# Substitutions in a minibinder against a streptococcal DUF1801 protein

The target is a DUF1801 domain-containing protein from an unclassified Streptococcus.

Target sequence: MAENKFAPTGQAVEEVFQSIKSVKKQADADLLLELYTSISQENPLVWYPGIIGFGETEYRLDSGRTGLTPRLAFAPRQTTFCLYFDPSFLEEQVSLLNSLGKYKTGKGCVYINKLADIDLDVLQELLKQSL

Starting binder sequence: SNFDYKGINFLEFDLEVALHFVEVAEQFVKDFAKQGKDKVVKILEKLIEKLVKTLKNLKDEKSKEKAQQLMDQIFAIIRAELLRQ

Modelled complex:
């Protein structure tokens, strides 16, 4: 049995959310969970390393090994939410990102402090187009 | 012994190494993808494993947050490479 590091862990989503100290950030995490579930039509799973993933896409390595990665994902952290996107997709989305609100970007990540800082309709469009 | 890429020694990982890697990550993927996708993924998985261990040992909250952000970015790079086909 080939063991891929990046796989569902079996950890409960509420365990990840309960590690967040802020009640307001937990409430935001619940809203993100709902939004991602609605857009993906998938139940959330916790993936290594501690990421909330929705749906699965198979990948194949040059060696012939296969594995799965989530189609959509976010990670609730203590002070931010990390919203995962393909880096090349993010580079193409200047117009939508300019309308999103208050955020920071990293490689393949959009970081927001709270949902009140962004337009959820714009986030929904970003997520739909990333599928 | 040493596994180096542009001054980054992946065998002697610390937060400074991870920060430097993220800044050159696009070129790393480009250079190493020519040698095989498996090798890129294996290196990036090792970085994540070291960051996870580092997070467990850090006591400073700002250092933890920075390490978490670096781990998130490295994971995003791995995911993008896995899906590039």
């Amino acid at each position: 049995m080939a063991e891929n590091k990046f796989a569902p862990t079996g950890q409960a989503v509420e365990e990840v959310f309960q590690s967040i100290k802020s009640v307001k950030k937990q409430a935001d995490a619940d809203l993100l969970l709902e939004l991602y579930t609605s857009i993906s039509q998938e139940n959330p799973l916790v993936w290594y390393p501690g990421i909330i993933g929705f749906g699965e896409t198979e990948y194949r390595l040059d060696s012939g090994r296969t594995g799965l990665t989530p189609r959509l994902a976010f990670a609730p952290r203590q002070t931010t939410f990390c919203l995962y996107f393909d880096p090349s997709f993010l580079e193409e989305q200047v117009s939508l990102l300019n309308s999103l609100g208050k955020y920071k970007t990293g490689k393949g990540c959009v970081y927001i402090n709270k949902l009140a800082d962004i337009d959820l309709d714009v986030l929904q469009e970003l997520l739909k187009q990333s599928l | 012994s040493n596994f180096d890429y542009k001054g980054i020694n992946f065998l002697e990982f610390d937060l400074e190494v991870a920060l430097h890697f993220v800044e050159v990550a696009e070129q790393f993927v480009k250079d190493f993808a020519k040698q095989g996708k498996d090798k890129v993924v294996k290196i990036l998985e090792k970085l994540i494993e070291k960051l996870v261990k580092t997070l467990k040992n850090l006591k400073d909250e700002k250092s933890k947050e920075k390490a978490q952000q670096l781990m998130d970015q490295i994971f995003a790079i791995i995911r993008a490479e896995l899906l590039r086909q």

Nothing here is measured in a lab: every structure and every effect is a computed prediction.

## Trial 1: E to D at position 65, Q to I at 73

Problem: Binder E65 hydrogen-bonds to target T79, and binder Q73 to the backbone of target K107. Describe how the variant binds compared with the incumbent, the best design so far.

Solution: It is predicted to bind about as well, so the starting design stays. D65 keeps its bond, while I73 rests against target Y111, perhaps offsetting the lost backbone bond.

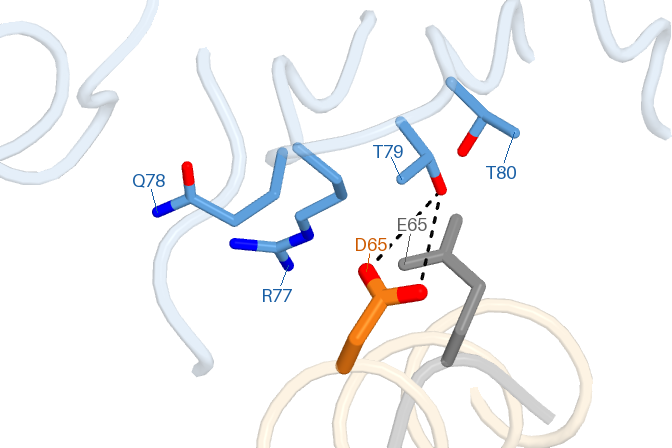
E to D at position 65 near target Q78 and T79, with the old side chain gray, the new one orange and target residues blue. Here and below, any dashes link polar atoms that lie close in one sampled model; the text goes by what most predictions agree on, which may be fewer bonds.

## Trial 2: K to A at position 37, F to G at 75, R to G at 79, A to E at 80

Problem: These binder residues touch, respectively, target L61, F6/I51/Y84, T69/P70 and P87. True or false: the substitutions weaken binding.

Solution: True, predicted binding is far weaker, with no reliable pose. The glycines probably remove packing and loosen the binder's third helix, though no substitution is isolated.

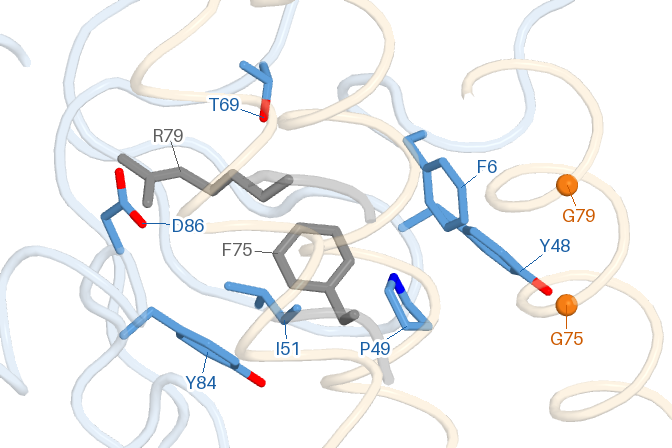
Glycines at positions 75 and 79, laid onto the incumbent's pose near target F6, T69 and Y84.

## Trial 3: G to L at position 36, I to M at 77, R to E at 79, L to I at 82

Problem: Binder G36 grazes target D62, while the other three contact target K107, T69/P70 and Y59, respectively. Does the variant attach better?

Solution: No, it is predicted to attach far less well, and its placement is uncertain. One suspect is E79, which cannot donate a hydrogen bond to a backbone carbonyl as arginine can.

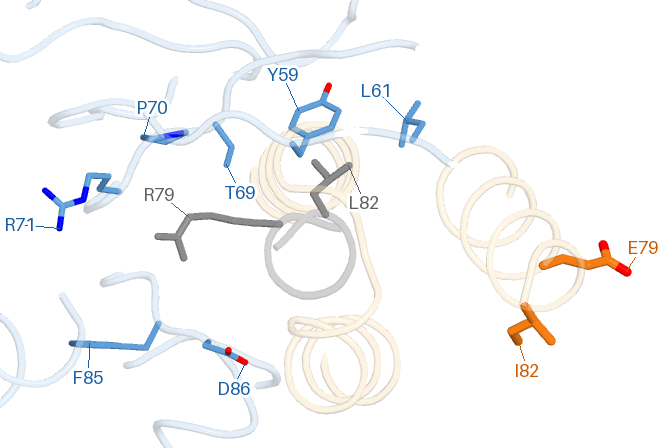
R to E at position 79 and L to I at 82, laid onto the incumbent's pose near target Y59, T69 and P70.

## Trial 4: G to H at position 36, M to Y at 71, D to V at 72, Q to W at 85

Problem: Of these binder residues, only D72 is firmly engaged, forming a salt bridge with target R77 and a hydrogen bond with target Y84. Is the variant better, worse or equivalent?

Solution: It is a far worse binder by prediction, without a convincing pose. Valine can make neither bond, a plausible cause, although the added bulk elsewhere may contribute.

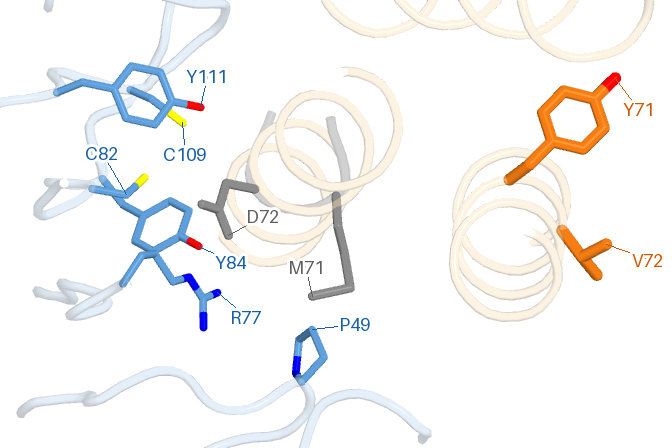
D to V at position 72 and M to Y at 71, laid onto the incumbent's pose near target P49, R77 and Y84.

## Trial 5: V to E at position 52

Problem: Binder V52, in the second helix, lies against target Y48. Is a charge here bad news for binding?

Solution: No, predicted binding rises, and this variant becomes the incumbent. E52 keeps the packing and hydrogen-bonds to Y48, suggesting that this tyrosine favors a polar partner. Binder E61 also gains a bond to target Q78.

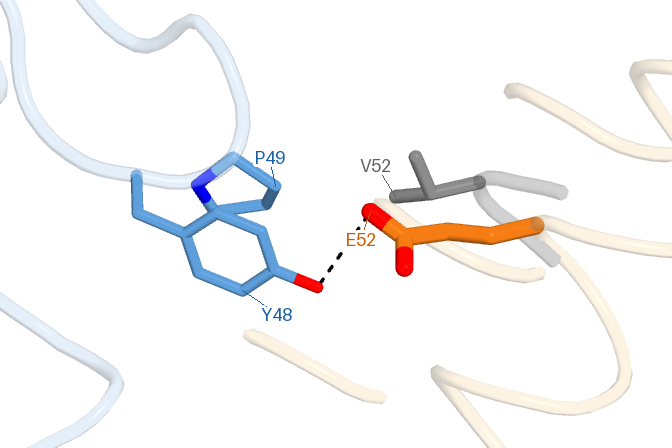
V to E at position 52 beside target Y48 and P49.

## Trial 6: E to M at position 52

Problem: Binder E52 both packs against and bonds to target Y48. If only improvements are worth keeping, does methionine qualify?

Solution: It does not; predicted binding goes down, so E52 stays. M52 only brushes target Y48 and P49, supporting the inference that the hydrogen bond matters more than hydrophobic bulk.

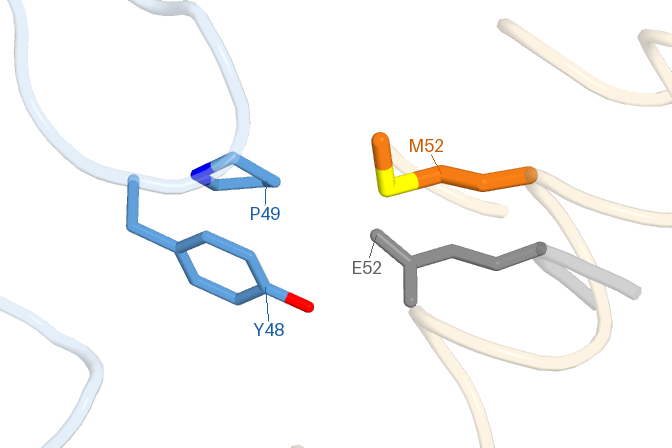
E to M at position 52 beside target Y48 and P49.

## Trial 7: L to V at position 11, F to Y at 75

Problem: Binder L11 sits in a loop off the interface, while F75 nestles among target F6, P49, I51 and Y84. How does the variant compare with the incumbent?

Solution: It is expected to bind much the same and is not kept. V11 stays off the interface and Y75 retains the same partners, so the ring seems to matter more than the hydroxyl.

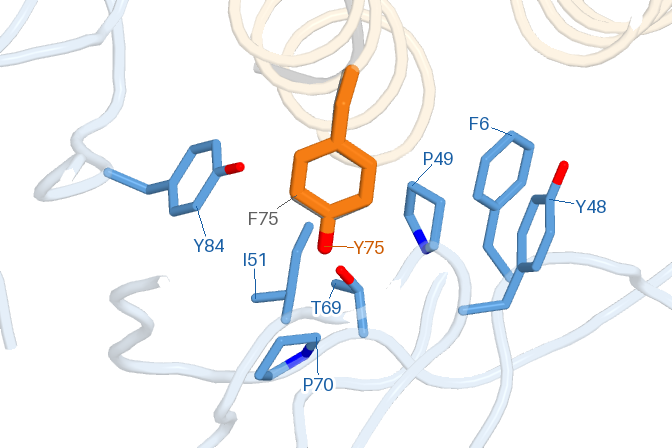
F to Y at position 75 among target F6, P49, I51 and Y84.

## Trial 8: Q to E at position 69, L to V at 83

Problem: Binder Q69 packs against target Y111 and shares a backbone hydrogen bond with it; binder L83 touches target T57. True or false: the pair weakens binding.

Solution: False; predicted binding barely shifts, and the incumbent stands. Those contacts survive, and E69 adds a salt bridge to target K104. Exposed charge pairs often yield little, which may apply here.

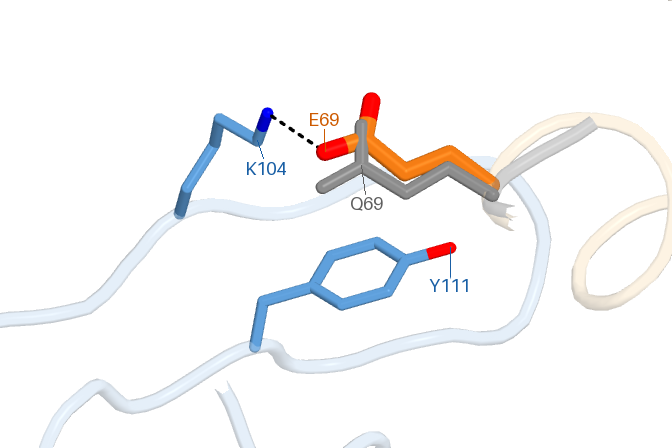
Q to E at position 69 near target K104 and Y111.

## Trial 9: G to A at position 36, E to D at 49, D to P at 72, L to G at 83

Problem: Binder G36 skims target D62, E49 pairs with target K5, D72 bonds to target R77, Y84 and Y111, and L83 meets target T57. Is attachment improved?

Solution: No, the computed attachment is far poorer, and no dependable pose emerges. Proline is the leading suspect, since it removes the carboxylate and tends to break helices.

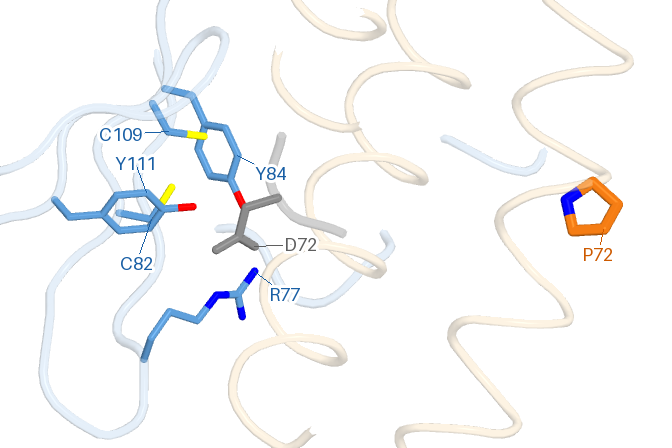
D to P at position 72, laid onto the incumbent's pose near target R77, Y84 and Y111.

## Trial 10: L to V at position 11

Problem: Binder L11 has no lasting contact with the target. Evaluate valine alone: better, worse or equivalent?

Solution: It is predicted to be equivalent and is set aside. V11 also stays clear of the target, which likely explains the indifference.

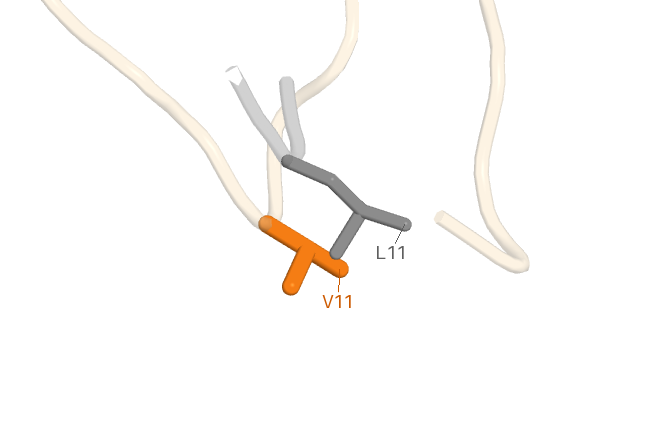
L to V at position 11, with no target residue close enough to draw.

## Trial 11: E to Y at position 52, Q to S at 73

Problem: Binder E52 bonds to target Y48, while Q73 lies along target G106, K107 and C109, bonding to the K107 backbone. Does this pair spell trouble?

Solution: Yes, predicted binding suffers. Y52 packs against Y48 without bonding, and the short S73 hardly reaches its neighbors. Either loss could be responsible.

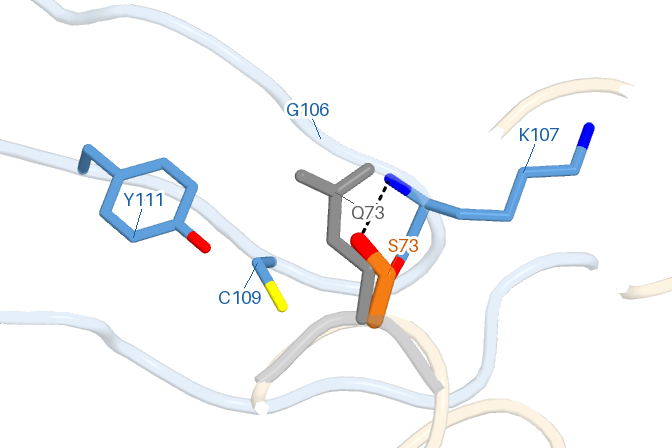
Q to S at position 73 near target G106, K107, C109 and Y111.

## Trial 12: R to L at position 79, A to G at 80, L to F at 82, L to V at 83

Problem: Binder R79 bonds to the backbone of target P70 and R71; the others touch target P87, Y59 and T57, respectively. Does the variant qualify as an improvement?

Solution: It does not; modelled binding falls. F82 still meets target Y59, but the other three make only glancing contact. V83 is tolerated in trial 8, so the lost bonds at position 79 are a likelier cause.

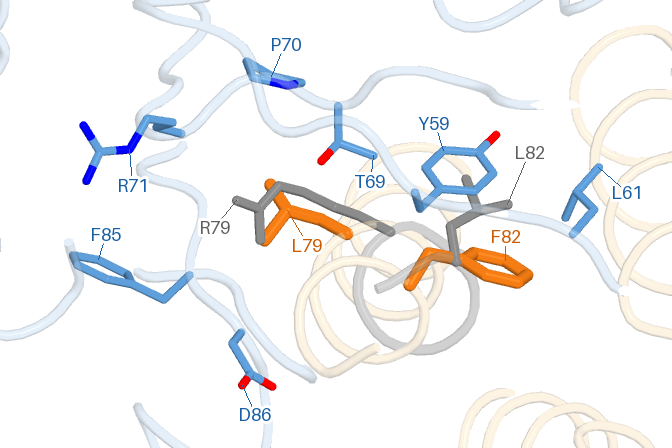
R to L at position 79 and L to F at 82 near target Y59, T69, P70 and R71.

## Trial 13: E to K at position 45, E to D at 49, Q to T at 73, A to G at 80

Problem: These binder residues contact, respectively, target F6, K5, G106/K107/C109 and P87. Describe the variant's binding relative to the incumbent.

Solution: It is predicted to bind far more weakly. K45, D49 and G80 scarcely reach the target, and T73 trades the backbone bond for one to target Y111. Several losses probably add up, including the salt bridge to target K5.

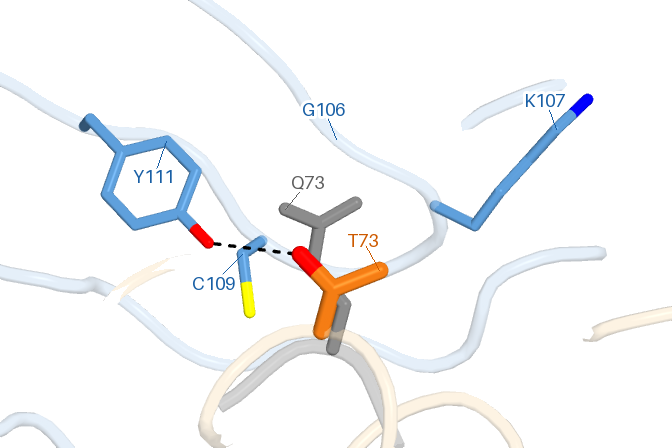
Q to T at position 73 near target K107 and Y111.

## Trial 14: L to V at position 11, F to Y at 75, I to Y at 78, R to K at 84

Problem: Binder F75 sits against target F6, P49, I51 and Y84, and binder I78 also touches F6. Binder L11 and R84 lack steady partners. True or false: binding weakens.

Solution: False, predicted binding strengthens, and all four substitutions enter the incumbent. Y78 packs against target F6, while Y75 lets go of it. Since the first two substitutions are neutral in trial 7 and K84 stays off the interface, the new ring at 78 is the likeliest contributor, though it is never tested alone.

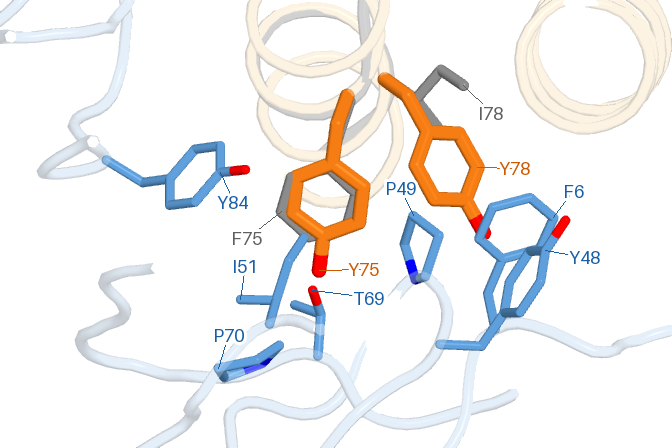
Tyrosines at positions 75 and 78 near target F6, I51 and Y84.

## Trial 15: D to F at position 38

Problem: Binder D38 hydrogen-bonds to target S63 and the backbone of target D62, despite lying near D62's negative charge. Does phenylalanine attach better?

Solution: No, predicted attachment is about as before, so D38 stays. F38 finds no steady partner and the pose shifts, bringing binder Y5 against target T9 and Y48. New contacts may offset lost ones, so this says little about the original site.

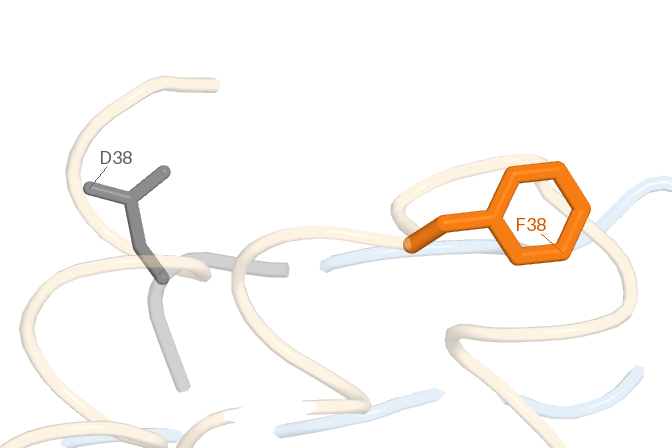
D to F at position 38, with the old binder laid onto the new pose and no target residue close enough to draw.

## Trial 16: Y to F at position 75, R to Q at 79

Problem: Binder Y75 touches target P49, I51 and Y84, while R79 bonds to the backbone of target P70 and R71. Better, worse or equivalent?

Solution: The prediction is equivalent, leaving the incumbent in place. F75 exchanges target Y84 for F6, and Q79 bonds to target T69 and the P70 backbone. Position 79 apparently needs a hydrogen-bond donor more than a charge.

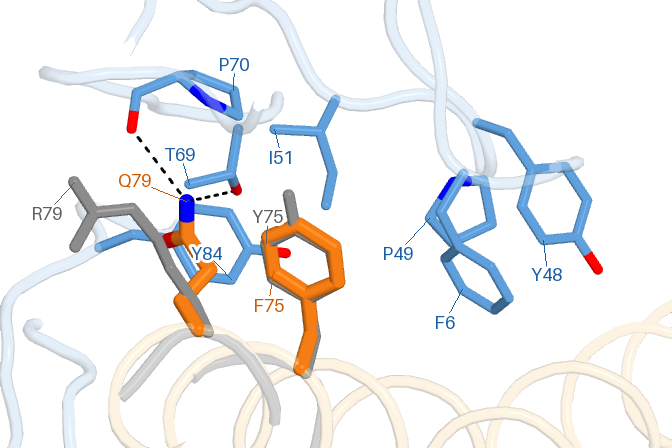
Y to F at position 75 and R to Q at 79 near target F6, I51, T69 and P70.

## Trial 17: E to R at position 61, L to I at 82

Problem: Binder E61 grazes target Q78, and binder L82 rests on target Y59. Are these substitutions bad news?

Solution: No, the predicted effect is neutral, and neither is kept. R61 remains peripheral, while I82 touches target Y59 and T69, apparently doing the same hydrophobic job as leucine.

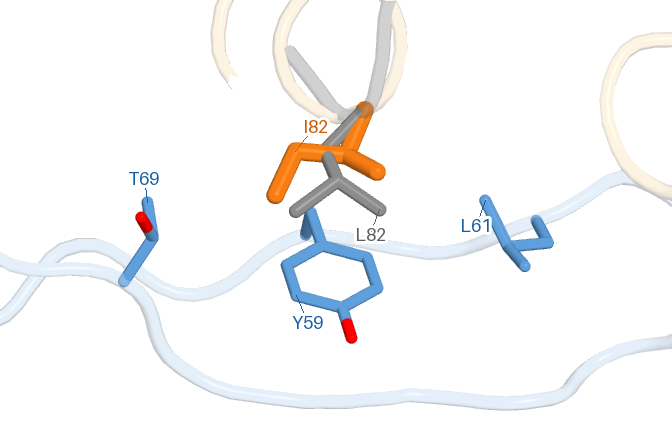
L to I at position 82 near target Y59, L61 and T69.

## Trial 18: K to L at position 34, Q to E at 73

Problem: Binder K34 has no steady partner, while Q73 touches target G106 and K107 and bonds to the latter's backbone. Does this pair earn a place as an improvement?

Solution: It does; predicted binding goes up, making this the incumbent. E73 keeps those contacts, packs against target C109 and Y111, and hydrogen-bonds to Y111. A long acceptor able to serve both K107 and Y111 plausibly explains the gain, although L34, still off the interface, could act indirectly.

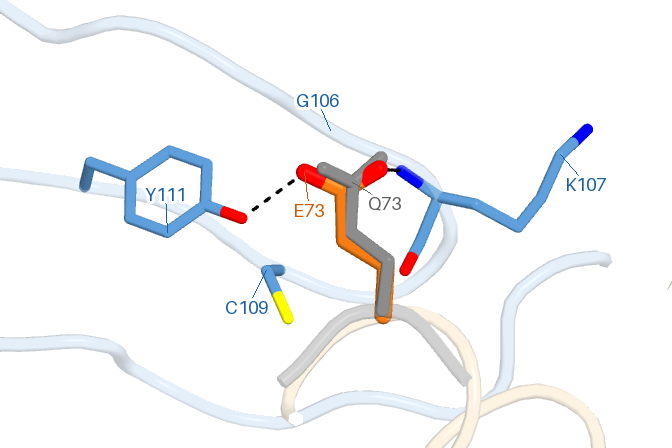
Q to E at position 73 near target G106, K107, C109 and Y111.

## Trial 19: K to E at position 46

Problem: Binder K46, in the second helix, makes no lasting target contact. How does the charge-reversed variant compare?

Solution: It is predicted to bind more weakly, so K46 stays. E46 has no partner either, so direct contacts do not explain the drop. Nearby, binder E45 shifts and binder E52 loses a salt bridge to target K5, suggesting an indirect effect.

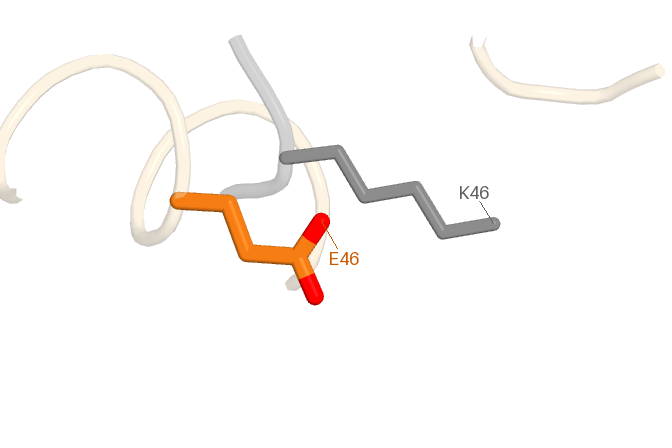
K to E at position 46, with no target residue close enough to draw.

## The resulting design

The overall best comes from trial 18 and carries the substitutions of trials 5, 14 and 18. It is predicted to bind far better than the starting design, with a confidently modelled interface.

Final sequence: SNFDYKGINFVEFDLEVALHFVEVAEQFVKDFALQGKDKVVKILEKLIEKLEKTLKNLKDEKSKEKAQQLMDEIYAIYRAELLKQ

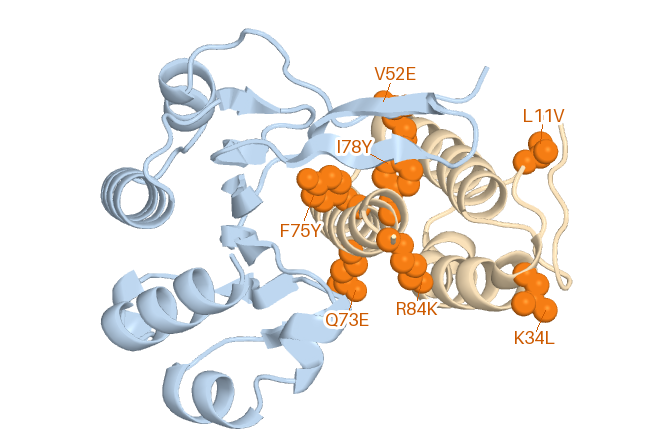
The final complex, with the target pale blue, the binder pale orange and side chains that differ from the start as orange spheres.

## What this target wants from a binder

The predictions favor well-placed carboxylates: binder E52 against target Y48 and K5, D72 against target R77 and Y84, and E73 between target Y111 and the K107 backbone. Only position 52 is tested alone.

They also favor an aromatic ring, F or Y, at binder position 75 against target I51 and its neighbors, and probably tyrosine at 78 against target F6. Position 79 suits a long donor, R or Q, reaching the target P70 backbone. Aliphatic residues at 82 and 83 cover target Y59 and T57.

The predictions disfavor methionine at binder position 52 and a negative charge at 46. On evidence from combined substitutions, they also argue against losing D72, placing small polar residues at 73, and putting glycine or proline in the third helix.